# Minibinder variants against a bacterial CarD-family transcriptional regulator

Target, the CarD-family regulator: MVFECGHKVVHKTHGVGEIQGTEILELGGHQQDYYILKIISTGLKVRFPKQSSQQIVRSLVSELEINKIFEIISSPAKSYSMVWNRRKKEFNEKINSGSIFEIAEVYRDLKNKTDGKELSFGEKEMMEKAKARLVSEIAAARSVSDDEISGLIDETKVS

Starting minibinder, 86 residues: SSPIERDLTNIEYEILDLGAFVRGIGKATKKEKKKALKEAQAARKRAESYENVKEAESEEALMIILATTFDVIEYLDRVIEKIRAN

The two are predicted to dock like this:
Amino acid sequence: MVFECGHKVVHKTHGVGEIQGTEILELGGHQQDYYILKIISTGLKVRFPKQSSQQIVRSLVSELEINKIFEIISSPAKSYSMVWNRRKKEFNEKINSGSIFEIAEVYRDLKNKTDGKELSFGEKEMMEKAKARLVSEIAAARSVSDDEISGLIDETKVS
Amino acid sequence: SSPIERDLTNIEYEILDLGAFVRGIGKATKKEKKKALKEAQAARKRAESYENVKEAESEEALMIILATTFDVIEYLDRVIEKIRAN
Repeated sequence: MVFECGHKVVHKTHGVGEIQGTEILELGGHQQDYYILKIISTGLKVRFPKQSSQQIVRSLVSELEINKIFEIISSPAKSYSMVWNRRKKEFNEKINSGSIFEIAEVYRDLKNKTDGKELSFGEKEMMEKAKARLVSEIAAARSVSDDEISGLIDETKVS
Repeated sequence: SSPIERDLTNIEYEILDLGAFVRGIGKATKKEKKKALKEAQAARKRAESYENVKEAESEEALMIILATTFDVIEYLDRVIEKIRAN
């Protein structure tokens, strides 16, 4: 896969980034050609070898994938064990999985909670972390503001 | 993926959290700053141990390890500097 400067892709770990160009670097005595990706949310520069692109980055979500995200976040929350430490670990694994659909499930399960309890500080932080990733990917894919997508997500109700 | 690649991925997630902390550092308590500094230093020390990796499952895996290590160390140095300045 060949990326042009200015092309937006999704890094498995860091989220949406913009290709800045390429750079030949010698690291550990090995000279290779690297893409330079600037992560939009953090400004972090991430380098990956050109030949490893399919392992490291993916295309922006399609409209079909966006529809699936909204289907997930509008579905009923999944019931979890009351053991918070295990639930927190599971949610962190999903957020860190690189799967936008698993991230949507975390958002759903925190947002659509049915036990009547308010979210703890840690749960709220986790929900906002999941939301931020959903917002940035959808906004980039549709070429609209983060605020517009944040509003759409906030307005999405269980159906 | 190898244990090294998995740990580097964990460090990448840790630096996302640290980046968010640094962006809000003006409102952070002294205790929160001390905790974040300790976390950044620990992550940097883990990443340093991968600078001299000479072999991996493939040449491709080795290149990814070295590039990721370079990037996370560069970022962690900036995070540490920012925390110490505030």

Binder helix 3 lay across the target's strands, meeting hydrophobic L27, Y34, L44 and V46 and positively charged R47. Binder helix 1 reached the target loop carrying T13 and H14. All structures and binding outcomes here were predicted, and none was measured. Each variant was made from, and compared with, the best design so far, called the template.

1. I15E and A67F were made together. Binder I15 had grazed target H14 and L44, and A67 had rested on target Y34. The variant was predicted to bind far worse. The model could not place it reliably. A bulky ring may not have fitted at 67, or a charge at 15 may have disturbed hydrophobic packing.

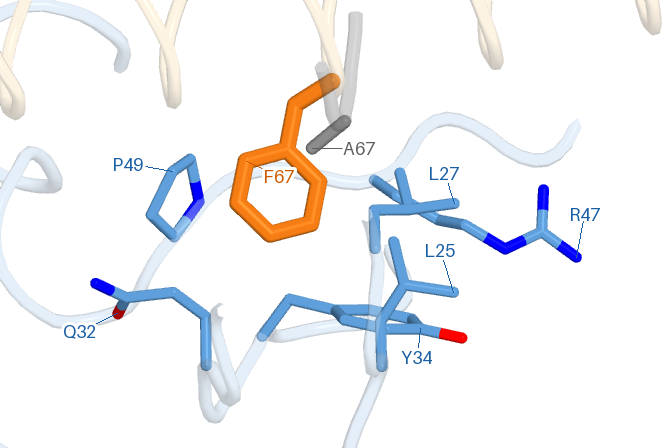
A67F near target L27, Y34 and P49, with the old side chain gray, the new one orange and target residues blue. Only one of the repeated predictions is pictured each time, with dashes for its possible hydrogen bonds; a bond that most other predictions lack is treated as absent in the text.

2. R23Q replaced an arginine that had brushed target S41 and T42. Predicted binding was about the same, and the template stayed. The glutamine hydrogen-bonded to the backbone of target S41, perhaps gaining little over a bond to water.

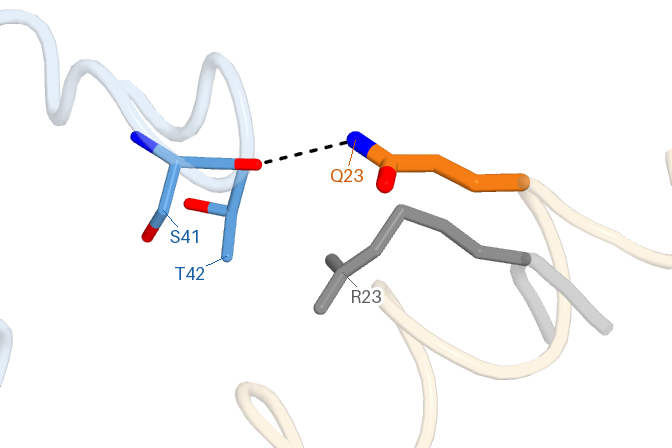
R23Q beside target S41 and T42.

3. F70D put an acid in place of a ring that had lain against target L27 and R47. By the model, binding was about as likely as before. The aspartate only skimmed R47, and binder E74 lost its salt bridge to that arginine. New contacts with target H30, S41 and T42 may have compensated.

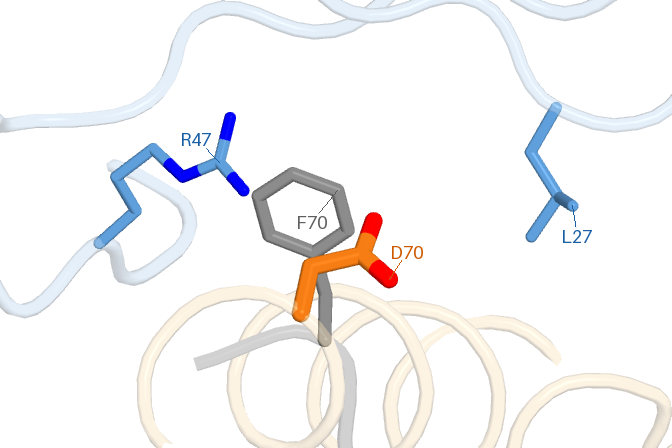
F70D with target L27 and R47.

4. F70Y added a hydroxyl to the same ring over target L27 and R47. The swap was computed to be neutral and was not kept. Tyrosine held both contacts and also reached target L25, suggesting that extra coverage here was worth little.

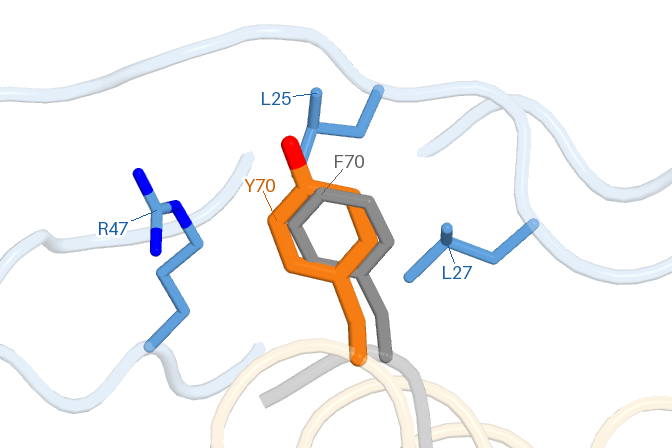
F70Y with target L25, L27 and R47.

5. R23Q was paired with M63F. Binder R23 had lightly touched target S41 and T42, while M63 had sat against target H30 and Q32. The pair was computed to be unfavorable. Q23 again bonded to the S41 backbone, F63 met target L27 and Y34 instead of methionine's partners, and binder E60 lost its bond to target Q55. Since R23Q alone had been neutral, the rigid ring at 63 was the likelier cause.

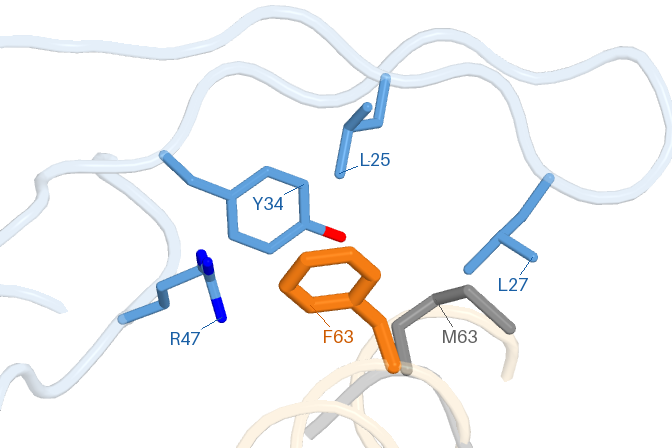
M63F near target L27 and Y34, with the old binder laid onto the new pose.

6. E59D shortened an acid just within reach of target H30 and Q32. The model rated binding about equally likely. The aspartate had no lasting contact with the target, consistent with a peripheral position that contributed little.

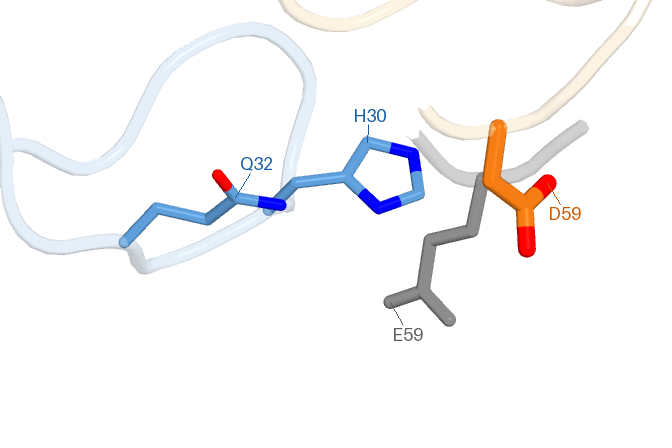
E59D with target H30 and Q32.

7. E12S removed a glutamate that had leaned on target T13 and H14 and hydrogen-bonded to H14. Predicted binding hardly moved, so the starting design remained the template. Serine only grazed H14, while binder L16 gained contact with target T42. The hydrogen bond appeared dispensable.

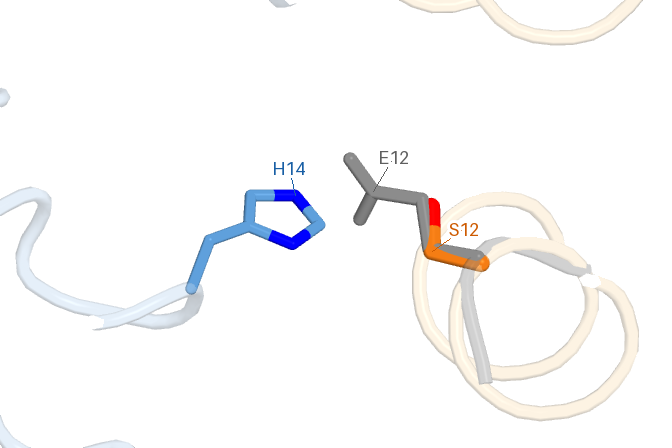
E12S beside target H14, with the old binder laid onto the new pose.

8. Y75F took the hydroxyl off a tyrosine that had rested on target L44. The variant was predicted to bind neither better nor worse. Phenylalanine kept the L44 contact, so the hydroxyl had probably added little.

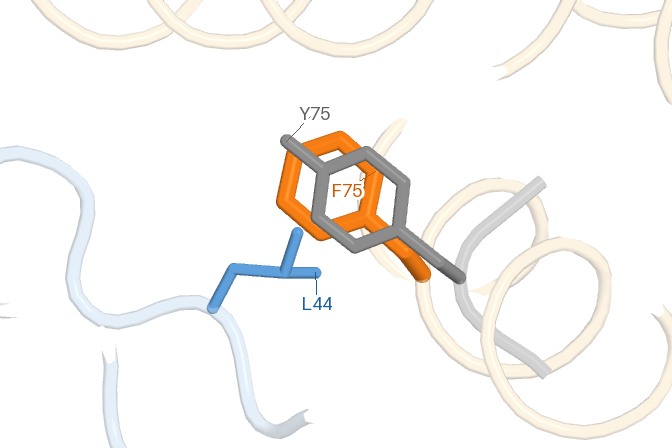
Y75F beside target L44.

9. E12V put a small, branched hydrophobic residue where glutamate had touched target T13 and bonded to target H14. This variant was predicted to bind better and became the template. Valine sat against H14, and binder L16 and F70 gained contacts with target T42 and L25, respectively. Both gains had also appeared with serine, so valine's own nonpolar contact may have made the difference.

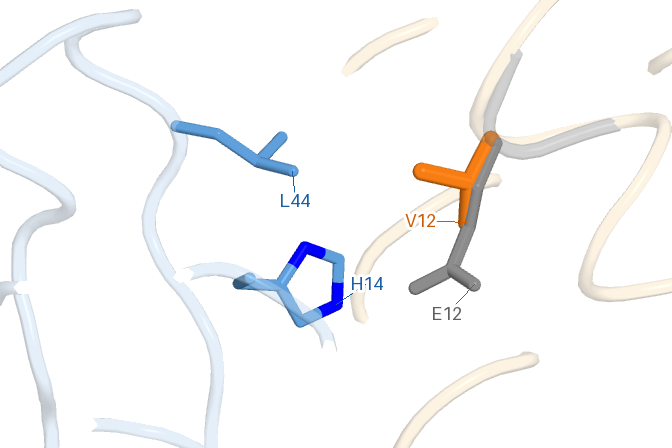
E12V near target H14 and L44, with the old binder laid onto the new pose.

10. D71N and Y75H came together. Binder D71 had contacted target V46 and R47, forming a salt bridge with R47 and a hydrogen bond to its backbone, and Y75 had lain on target L44. The swaps were computed to be favorable, and both were carried forward. N71 gave up the salt bridge but kept the other contacts, while H75 stayed on L44 and added a hydrogen bond to the backbone of target K45. Pairing polar side chains with this strand's backbone may have mattered more than charge, though neither swap was tested alone.

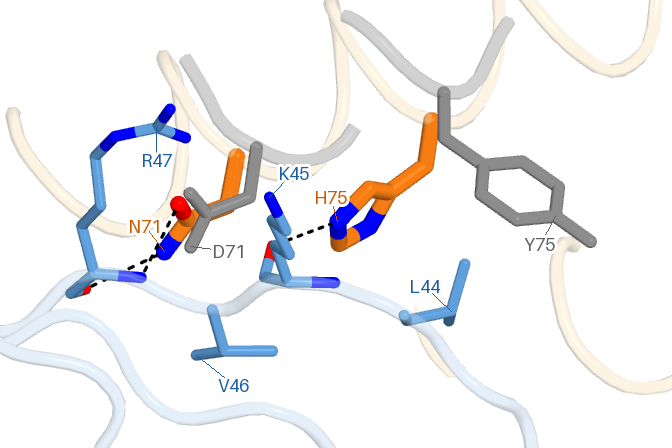
D71N and Y75H along target L44, K45, V46 and R47.

11. L62H was combined with N71M. Binder L62 had brushed target H30, and N71 had nestled against target V46 and R47, bonding to the R47 backbone. The result was far less likely to bind, by the model. No dependable complex emerged. Methionine's side chain could not donate asparagine's hydrogen bond, a plausible cause, although L62H could not be cleared.

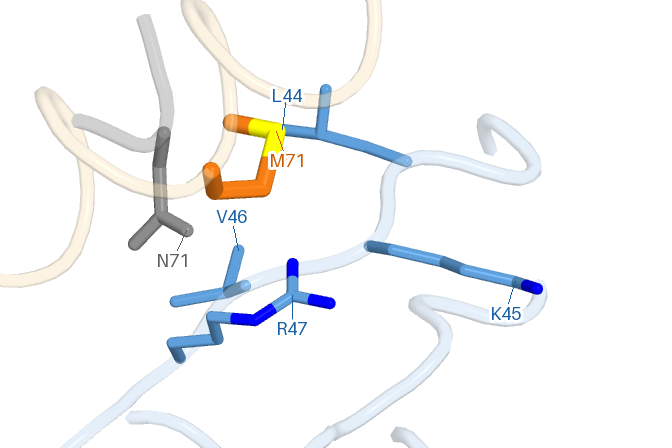
N71M with target L44, K45, V46 and R47.

12. Y13V and E60N altered both contacting helices. Binder Y13 had touched target T13 and bonded to target N96, while E60 had bonded to target Q55. The computed effect was negligible, and the template stayed. V13 made no steady target contact, and N60 bonded to target S52 instead, so neither original side chain seemed essential.

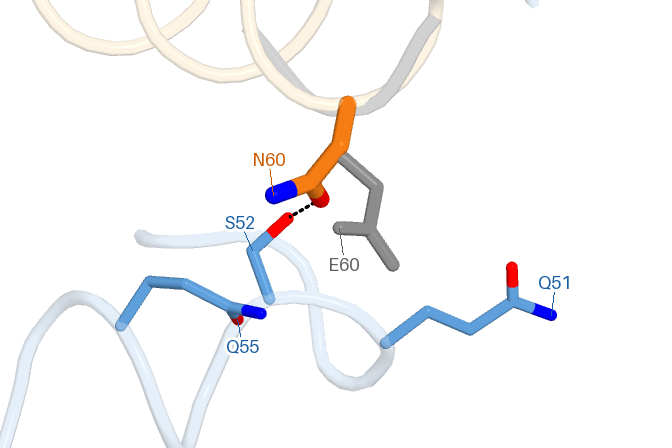
E60N near target Q51, S52 and Q55.

13. E60R and M63Y replaced the glutamate bonded to target Q55 and the methionine against target H30 and Q32. Binding was predicted to be much the same. R60 still touched Q55 but without a hydrogen bond, while Y63 kept both of methionine's partners, bonded to Q32 and reached target Q51. Gains and losses may have cancelled.

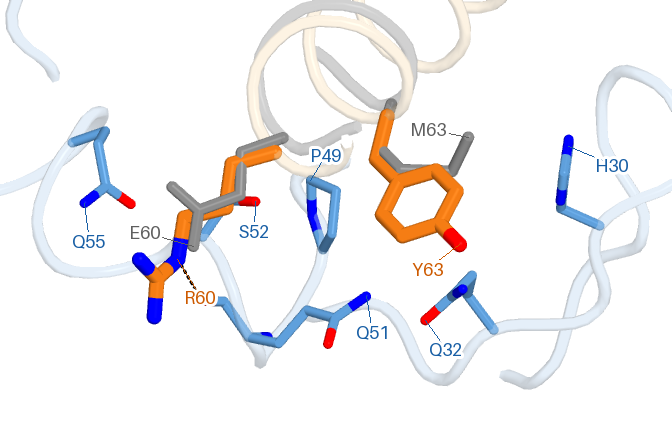
M63Y and E60R with target H30, Q32, Q51 and Q55.

14. L66W enlarged a leucine that had covered target L27 and G28. By the model, the variant was about as likely to bind as the template. Tryptophan kept those contacts and added target H30, but binder M63 lost H30, so one contact was probably just traded for another.

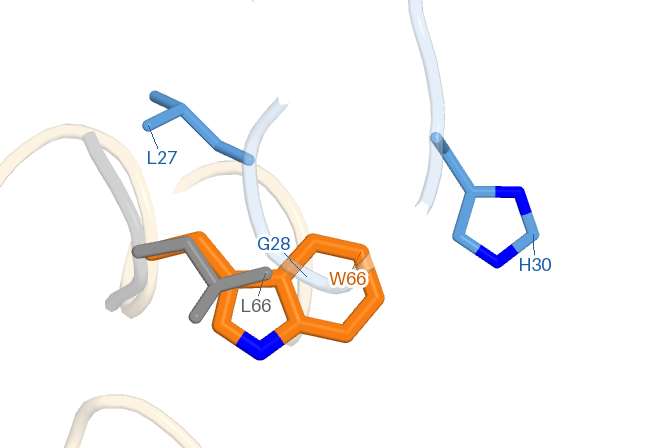
L66W with target L27, G28 and H30.

15. V12E restored the original glutamate, alongside G19V. Binder V12 had sat against target T13 and H14, and G19 had had no consistent target contact. The pair was more likely to bind, by the model, and became the template. E12 hydrogen-bonded to T13, V19 settled onto target T42 and L44, and binder R23 bonded to the backbone of target S41. Valine plausibly filled a gap left by glycine, especially as glutamate had earlier ranked below valine at 12, but G19V was never isolated.

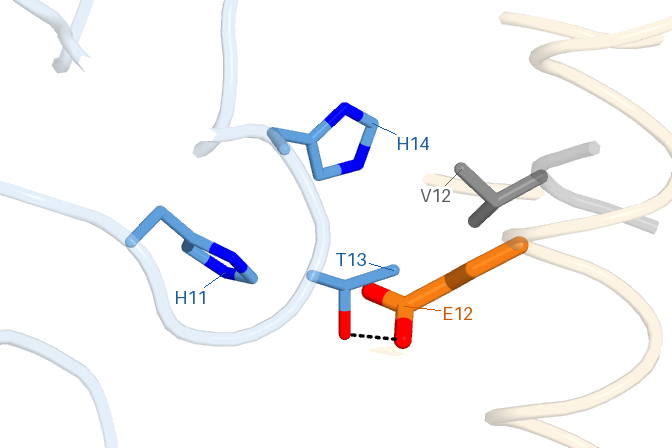
V12E near target H11, T13 and H14.

16. L66W was repeated on the new template, where leucine still lay on target L27 and G28. It was again computed to be neutral and was not kept. Tryptophan once more gained target H30 as binder M63 lost it, which supported the idea of an even exchange.

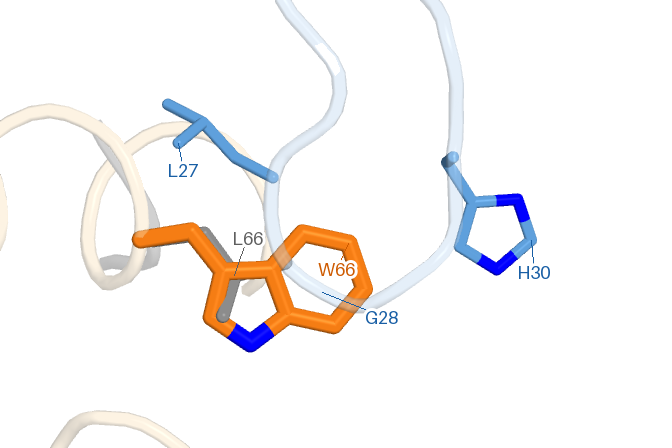
L66W beside target L27, G28 and H30.

17. E12Y and H75V replaced two hydrogen-bonding residues. Binder E12 had bonded to target T13, and H75 had rested on target L44 while bonding to the backbone of target K45. This variant was predicted to bind far worse. Y12 lay against target H14 and L44, and V75 kept L44, but both hydrogen bonds vanished and binder V19 lost target T42. Earlier templates had managed without those bonds, so crowding by tyrosine or loss of the ring at 75 may also have counted.

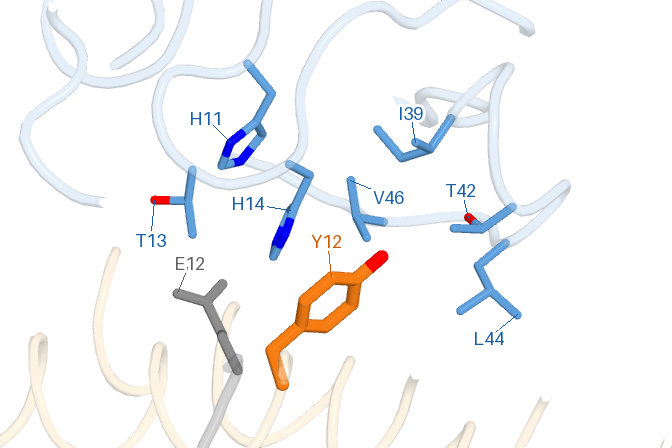
E12Y among target T13, H14, T42 and L44.

The best design was variant 15, which was predicted to bind far better than the start and had a confidently modelled interface. It carried G19V, D71N and Y75H, with position 12 back at glutamate.

Final sequence: SSPIERDLTNIEYEILDLVAFVRGIGKATKKEKKKALKEAQAARKRAESYENVKEAESEEALMIILATTFNVIEHLDRVIEKIRAN

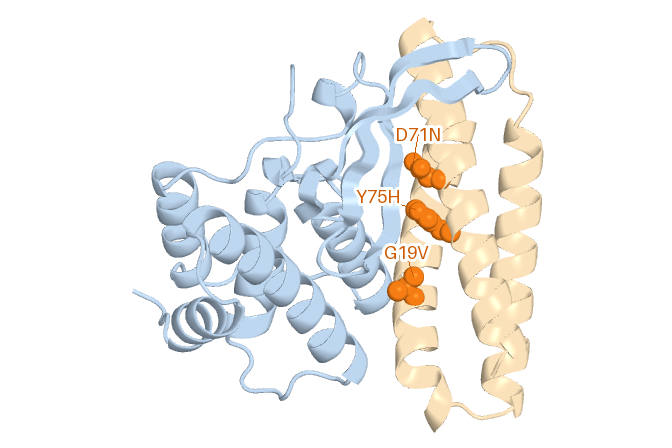
The final complex, with the target pale blue, the binder pale orange and side chains that differ from the start as orange spheres.

The predictions favored a binder that followed the target's S41 to R47 stretch, covering its nonpolar side chains and hydrogen-bonding to its backbone. On the binder, that meant a small hydrophobic residue at 19, a neutral amide at 71 and a hydrogen-bonding ring at 75, though each arrived as part of a paired swap. Around these, binder M63, L66, A67 and F70 covered the target surface near L27 and Y34, and binder E74 paired with target R47. At binder position 12, valine did best among single swaps, but glutamate was compatible with V19.

Binder positions 13, 59, 60, 66 and 70 tolerated the swaps tried without predicted gain. The model disfavored the variant with phenylalanine at 63, although one with tyrosine there was tolerated. The combinations it most disfavored were a charge at 15 with bulk at 67, histidine at 62 with methionine at 71, and tyrosine at 12 with valine at 75.